Scientist: Which surface of this protein adenylyltransferase does the nanobody cover?

The target sequence: MATEDISTRLAQLKPKLEQEYPISELGIFGSYARGEQQPDSDLDILVAFDKPVTLFDLVRLENELTEELGIEVDLVTKDSLKPRVESRVRDDLVML

The starting nanobody: QVQLVESGGGLVQAGGSLRLSCAASRSNLRIFSMGWYRQAPGKQRELVADILRSGSTYYADSVKGRFTIARDNAKNTAYLQMNSLKPEDTAVYYCNALELFAPGEELWGQGTQVTVSS

Predicted starting complex, target first:
């Protein structure tokens, strides 16, 4: 699936997700953002929240995104990144 | 207590190859990123290569096309294949890992010397 198609579909899902989760940022990074994905690549999604969520919420959201997009999603919270790694993630980040 | 176990360094002639490996001592961790940094004498530590749990890779410009990073998520192990080595690649290479769900938890290996003679 092309990156632009995934971005469009995720943007269409975003309003529904914002009703279910306190999402403040949502973006794609990694191989899909660079157009370098292989057929078996997972989709890297960065999320930030403006209120605390539980680990259970993160797993549920990750599974929901995988189901809706038909691609294995690896969900990453902004708070989990060290500054050094965060800068690399932001270099290829496609915000929605 | 989690540790990174490194192997594979050494002395090699220019144009040669080396393979580094790095394994977390526990396999039940959800490690987000694994990779290598290097530090030559008198220089700052710099990123060499990084690989995410998803398989996404990042490389320093100076190693693109020559180095390949891979990981085995089941073993929490990463591998760095270093081909077409140059004297400028001489450095101590440090394995680095970032654990998911433990903000601030960053692991470093002890470092392994790579020396490339001309």
């Amino acid at each position: 699936m092309a990156t632009e198609d995934i971005s469009t579909r995720l943007a269409q899902l975003k309003p529904k997700l914002e009703q279910e989760y306190p999402i403040s940022e949502l973006g794609i990074f990694g191989s899909y953002a660079r157009g370098e994905q292989q057929p078996d690549s997972d989709l890297d999604i960065l999320v930030a929240f403006d209120k605390p969520v539980t680990l259970f919420d993160l797993v549920r959201l990750e599974n929901e995104l995988t189901e809706e997009l038909g691609i294995e999603v690896d969900l990453v919270t902004k708070d989990s990144l060290k500054p050094r790694v965060e800068s690399r993630v932001r270099d290829d980040l496609v915000m929605l | 207590q989690v540790q990174l176990v490194e192997s594979g360094g050494g002395l090699v002639q220019a144009g040669g190859s080396l393979r580094l490996s790095c394994a977390a001592s526990r396999s039940n961790l959800r490690i987000f990123s694994m990779g290598w940094y290097r530090q030559a004498p008198g220089k700052q530590r710099e990123l060499v290569a990084d690989i995410l749990r998803s398989g996404s890779t990042y490389y320093a410009d100076s190693v693109k096309g020559r180095f390949t990073i891979a990981r085995d998520n089941a073993k929490n192990t990463a591998y760095l294949q270093m081909n077409s080595l140059k004297p400028e690649d001489t450095a101590v290479y440090y394995c680095n890992a970032l654990e998911l769900f433990a903000p601030g938890e960053e692991l470093w290996g002890q470092g392994t010397q790579v020396t490339v003679s001309s």

Colleague: It covers strands bearing acidic side chains, the neighboring loops, and helices offering hydrophobic and basic patches. Every structure and binding outcome here comes from prediction, with nothing measured. Numbering runs sequentially along each chain, without an antibody scheme.

Scientist: What does p.Ala102Phe do in the nanobody's CDR3?

Colleague: Ala102 has no steady contact with the target. The mutant ranks better and becomes the parent sequence. Phe102 rests against the target's Leu55 and Leu58, probably burying greasy helix surface that alanine cannot reach. Binder Ser33 also gains a hydrogen bond to target Arg84.

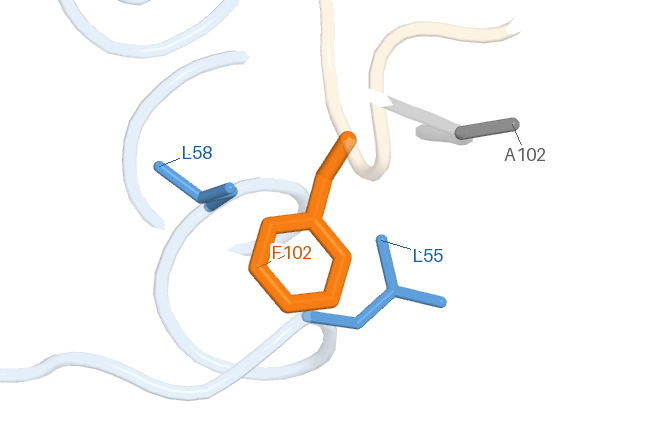
Close-up of p.Ala102Phe by target Leu55 and Leu58, with the old side chain gray, the new one orange and target residues blue. Dashes in these pictures mark polar contacts in a single prediction; the discussion ignores those that don't recur across predictions.

Scientist: And p.Tyr58Leu, in CDR2?

Colleague: Tyr58 lies against the target's Arg88. The calculation disfavors leucine, so tyrosine stays. No reliable binding arrangement emerges; perhaps a flat ring suits arginine better than a branched chain does.

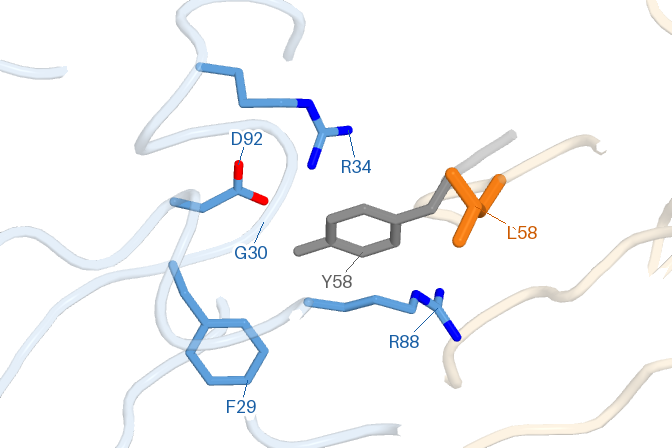
Position of p.Tyr58Leu, with target Arg34, Arg88 and Asp92.

Scientist: What about p.Phe101Thr, in CDR3?

Colleague: Phe101 nestles among the target's Leu55, Leu58, Val59, Glu62 and Leu75, and its backbone hydrogen-bonds to Thr77. Threonine is expected to hurt and is dropped. The mutant's placement is uncertain, but so small a residue would probably leave this largely hydrophobic patch uncovered.

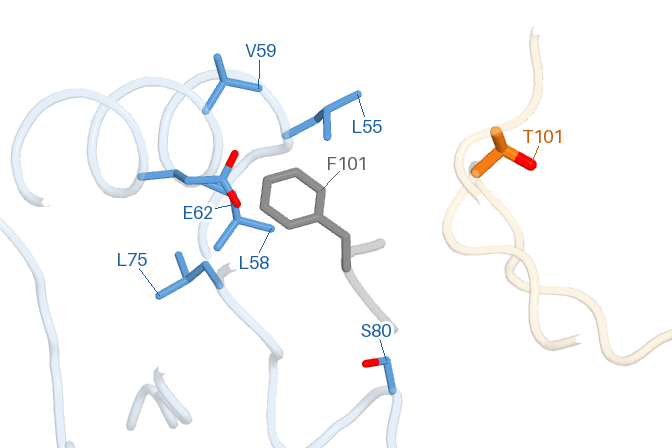
View of p.Phe101Thr on the parent's pose, with target Leu55, Leu58, Val59 and Leu75.

Scientist: How does p.Asn96Thr fare?

Colleague: Asn96, at the base of CDR3, hydrogen-bonds to the target's Arg84. This mutant ranks worse, so asparagine remains. There is no dependable model of the complex, though threonine may be too short to make that bond.

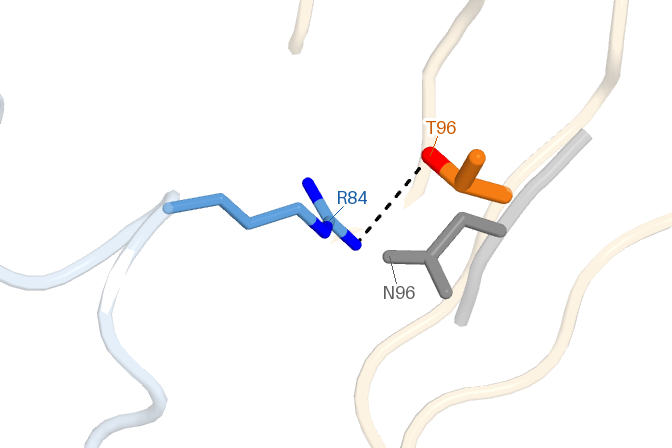
Close-up of p.Asn96Thr with target Arg84.

Scientist: Take p.Leu100Asn, also in CDR3.

Colleague: Leu100 touches the target's Val76 and Val85, while its backbone hydrogen-bonds to Thr77 and Ser80. The mutation is predicted to be very harmful and is discarded. The nanobody cannot be placed with confidence, plausibly because a polar amide is a poor partner for valines.

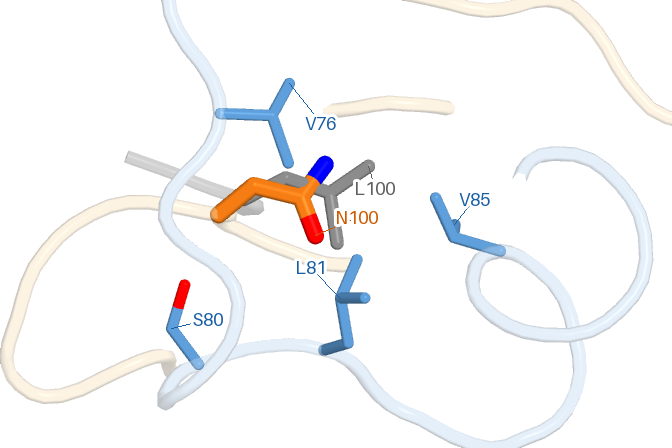
Position of p.Leu100Asn among target Val76, Ser80, Leu81 and Val85.

Scientist: And p.Glu106Asp, further along that loop?

Colleague: Glu106 only grazes the target's Lys82. Aspartate is predicted to be harmless but no help, so the parent sequence stands. Asp106 forms a salt bridge with Lys82, and binder Gly104 bonds to that lysine through its backbone. Binder Ser33 loses its hydrogen bond to target Arg84, which may offset the gains.

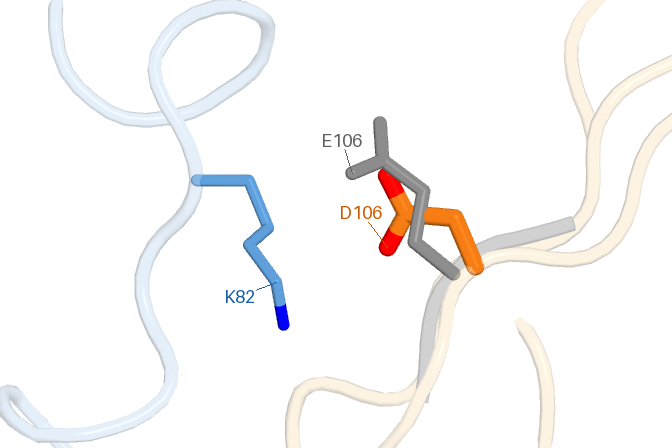
Close-up of p.Glu106Asp with target Lys82.

Scientist: What happens with p.Glu99Asn?

Colleague: Glu99, in CDR3, just brushes the target's Ser80. Asparagine is favored by the calculation and joins the parent sequence. Its own contact is equally faint, so the effect may be indirect. Target Arg84 trades hydrogen bonds with binder Ser33 and Met34 for one with Tyr37, while binder Ser56 and Leu100 reach target Asp44 and Leu81, respectively.

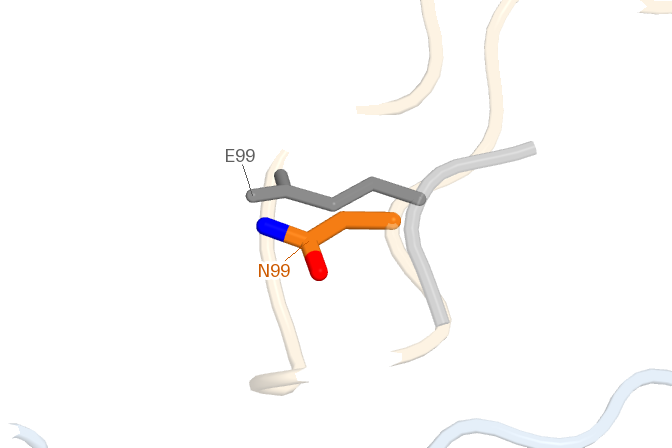
View of p.Glu99Asn, with no target residue near enough to draw.

Scientist: How about p.Arg53His, in CDR2?

Colleague: Arg53 forms salt bridges with the target's Glu62 and Asp74 and hydrogen-bonds to the Leu75 backbone. Histidine ranks far worse and is left out. No trustworthy pose results. Being shorter and mostly uncharged, histidine presumably cannot bridge those acids.

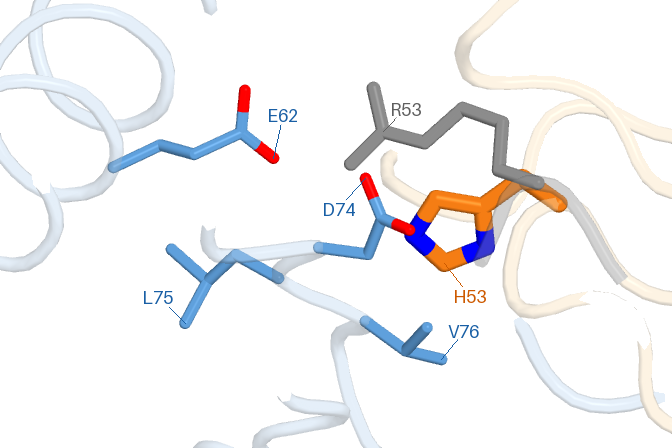
Position of p.Arg53His, with target Glu62, Asp74 and Leu75.

Scientist: And p.Leu98Arg, in CDR3?

Colleague: Leu98 leans on the target's Lys82. The mutant ranks about level with the parent sequence and is not adopted. Arg98 keeps that contact and hydrogen-bonds to the target's Ser80 backbone. Binder Tyr37 and Asp50 turn toward Lys82, giving up bonds to target Arg84 and Arg88, so this looks like an even trade.

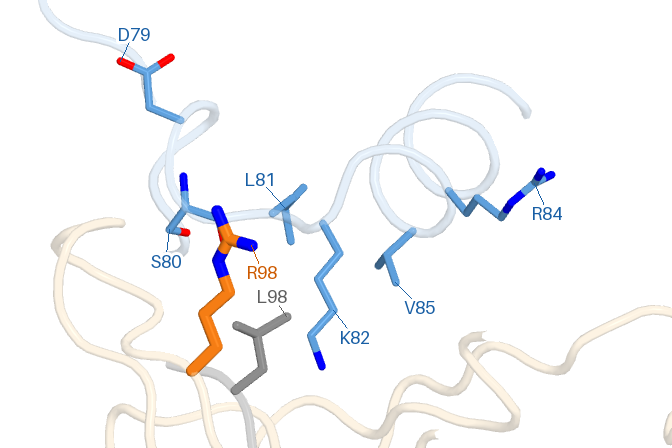
Close-up of p.Leu98Arg with target Ser80, Lys82 and Arg84.

Scientist: What does p.Tyr58Trp do?

Colleague: Tyr58 sits against the target's Arg88. Tryptophan is expected to hurt, so tyrosine is retained. Trp58 still meets Arg88, and binder Asp50 gains a salt bridge with target Arg84, but binder Ser56 loses hydrogen bonds to target Ser31 and Asp44. The larger ring may nudge CDR2 out of position.

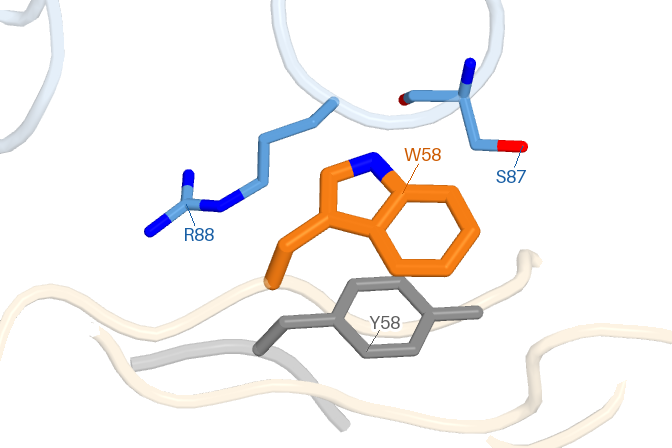
View of p.Tyr58Trp with target Ser87 and Arg88.

Scientist: Consider p.Pro103Gly, in CDR3.

Colleague: Pro103 contacts the target's Asp79. Glycine is predicted to be helpful and is carried forward. It hardly touches the target, skimming Ser80, but binder Leu100 gains a backbone hydrogen bond to target Thr77 and contact with Val85. A more flexible loop may settle better, despite bonds lost at binder Ser56 and Glu106.

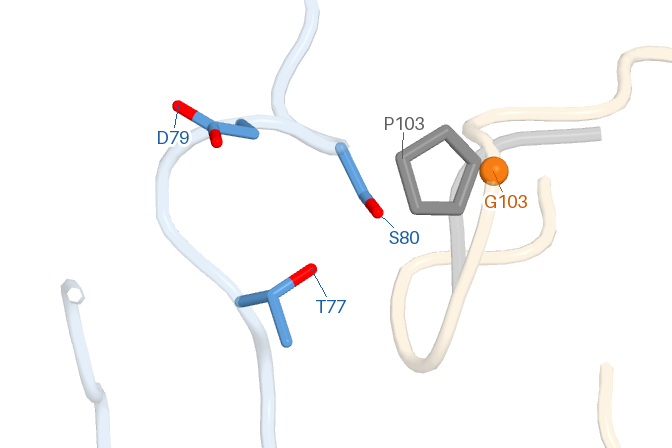
Close-up of p.Pro103Gly with target Thr77, Asp79 and Ser80.

Scientist: And p.Leu98Thr?

Colleague: Leu98 still rests on the target's Lys82. This mutant ranks better and becomes the parent sequence. Thr98 keeps the contact, while binder Leu47 meets target Arg88, and binder Ser56 and Tyr58 hydrogen-bond to target Ser31 and Asp92, respectively. A compact residue may let those regions seat more closely, though its own contacts don't explain the gain.

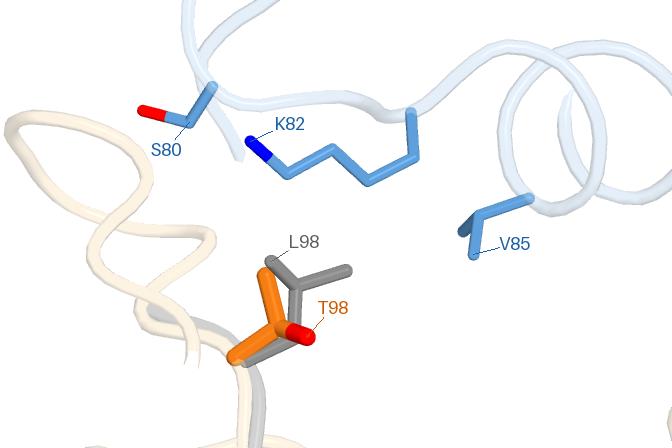
Position of p.Leu98Thr, with target Ser80, Lys82 and Val85.

Scientist: What about p.Ser54Met, in CDR2?

Colleague: Ser54 fits against the target's Asp42 and Asp74, hydrogen-bonding to Asp44 and, through its backbone, to Asp74. The calculation strongly disfavors methionine, and serine stays. Met54 holds on to Asp74 alone. A long, nonpolar chain probably crowds this acidic spot, and it has no hydroxyl to offer Asp44.

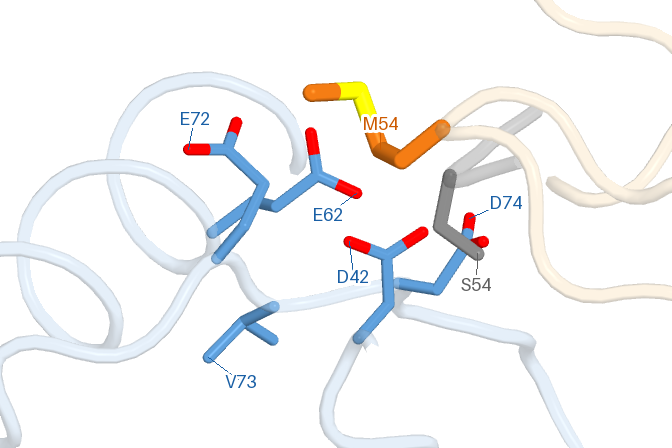
View of p.Ser54Met, with the old binder laid onto the new pose, beside target Asp42 and Asp74.

Scientist: How does p.Leu100Arg compare?

Colleague: Leu100 now lies on the target's Val76 and Leu81, with backbone hydrogen bonds to Thr77. Arginine is expected to hurt badly and is set aside. The prediction settles on no convincing complex. As with asparagine, the likely problem is a polar group on hydrophobic surface.

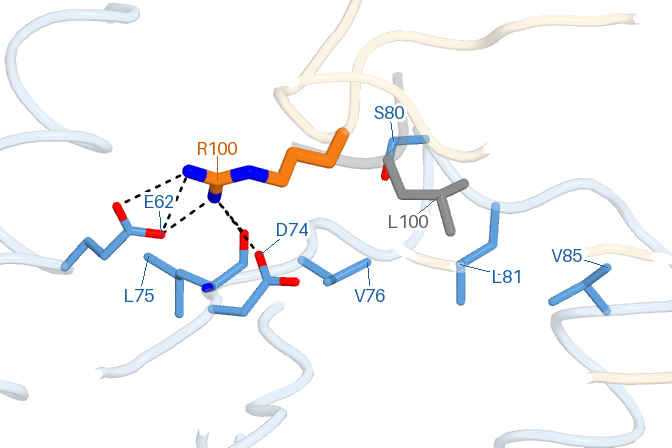
Close-up of p.Leu100Arg with target Val76, Leu81 and Val85.

Scientist: And p.Tyr58Ser?

Colleague: Tyr58 now touches the target's Arg88 and Asp92, hydrogen-bonding to the latter. Serine ranks worse and is not kept. It reaches Arg88 but not Asp92, and binder Ser56 loses its bond to target Ser31. Tyrosine seems to combine a ring and a far-reaching hydroxyl in a way leucine, tryptophan and serine cannot.

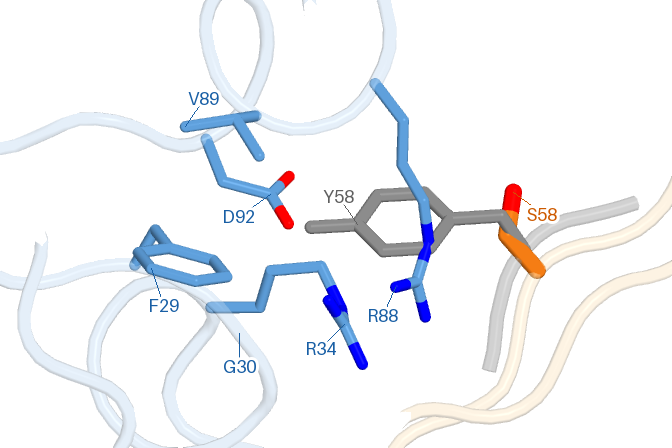
Position of p.Tyr58Ser, with target Arg88, Val89 and Asp92.

Scientist: What comes of p.Ser54Leu?

Colleague: Ser54 sits among the target's Asp42, Asp44 and Asp74. Leucine is predicted to be very harmful, leaving the parent sequence unchanged. No well-defined pose appears. Like methionine, it is presumably too bulky and greasy for these carboxylates.

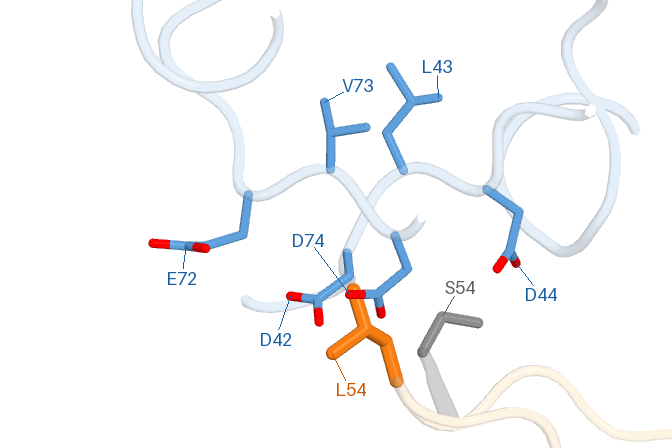
View of p.Ser54Leu on the parent's pose, with target Asp42, Asp44 and Asp74.

Scientist: And p.Arg53Ser?

Colleague: Arg53 links the target's Glu62, Asp74 and Leu75 backbone. The mutant is heavily disfavored by the calculation, so arginine remains. Ser53 scarcely reaches Asp74, and the nanobody shifts, with its Asp50 pairing with target Lys82 instead of Arg88. Together with histidine, this suggests that a long, positive side chain anchors the pose.

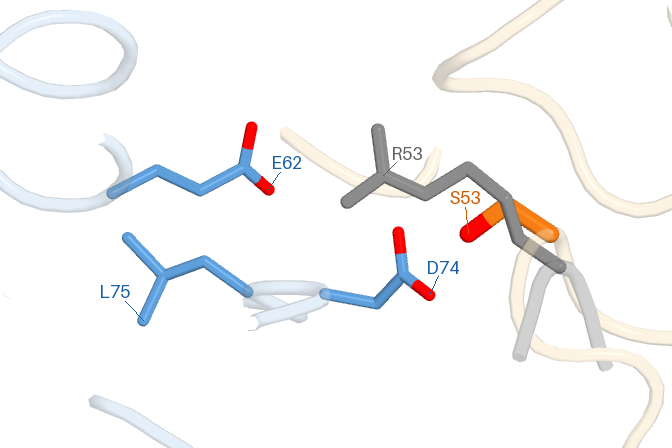
Close-up of p.Arg53Ser with target Glu62, Asp74 and Leu75.

Scientist: What about p.Ser56Gln, also in CDR2?

Colleague: Ser56 hydrogen-bonds to the target's Arg34 and Ser31 backbone. Glutamine ranks much worse and is dropped. It keeps Arg34 and touches Gly30 but loses Ser31, while binder Leu47 and Asp50 part from target Arg88. The extra length probably displaces the loop.

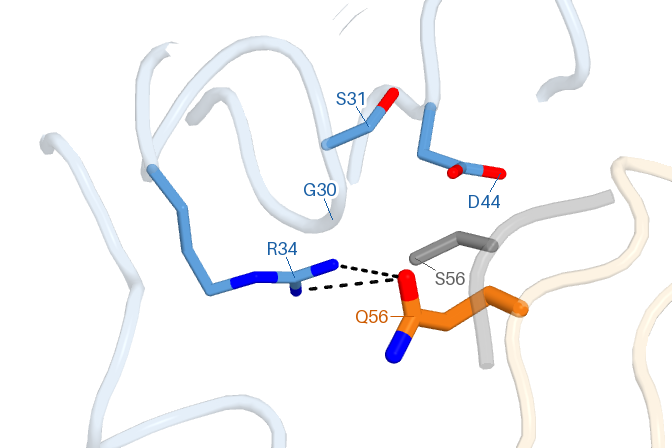
Position of p.Ser56Gln, with target Gly30, Ser31 and Arg34.

Scientist: And next door, p.Thr57Ile?

Colleague: Thr57 makes only glancing contact with the target's Arg34. The calculation is essentially indifferent, so threonine stays. Ile57 hydrogen-bonds to Arg34 through its backbone, which suggests the side chain matters little.

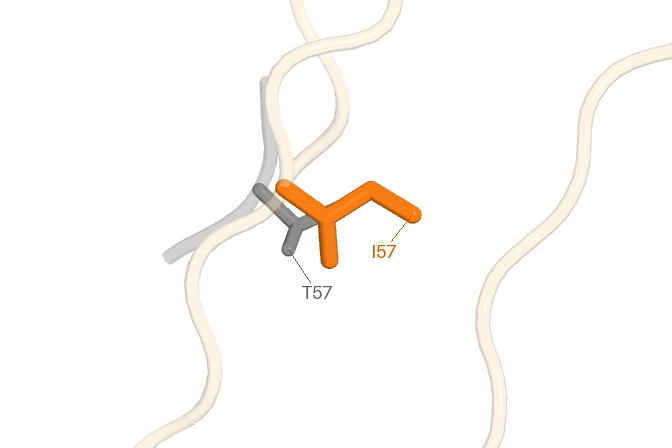
View of p.Thr57Ile, with no target residue close enough to show.

Scientist: Which design comes out best overall?

Colleague: The one carrying p.Leu98Thr/p.Glu99Asn/p.Ala102Phe/p.Pro103Gly, all in CDR3. It ranks far better than the start, although its predicted interface is only moderately confident.

Its sequence: QVQLVESGGGLVQAGGSLRLSCAASRSNLRIFSMGWYRQAPGKQRELVADILRSGSTYYADSVKGRFTIARDNAKNTAYLQMNSLKPEDTAVYYCNATNLFFGGEELWGQGTQVTVSS

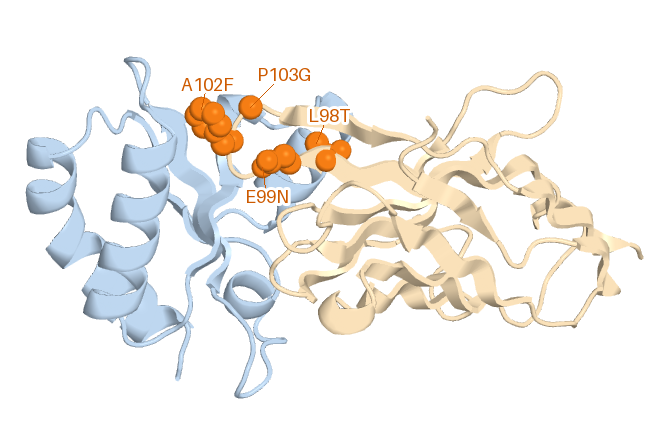
The whole final complex, with the target pale blue, the binder pale orange and side chains that differ from the start as orange spheres.

Scientist: So what does this target want from a binder?

Colleague: In CDR3, the predictions favor hydrophobic side chains: Phe101 and Phe102 over the target's Leu55 and Leu58, and Leu100 on its Val76 and Leu81, with backbone bonds to Thr77. Around that core they prefer the binder's smaller Thr98, Asn99 and Gly103, probably for indirect reasons, and Asn96 over threonine.

In CDR2, they favor Arg53 between the target's Glu62 and Asp74, small hydroxyl-bearing residues at binder positions 54 and 56, and Tyr58 against the target's Arg88 and Asp92.

They argue against polar replacements at binder positions 100 and 101, losing the long positive side chain at 53, adding bulk at 54 or 56, and exchanging the tyrosine at 58.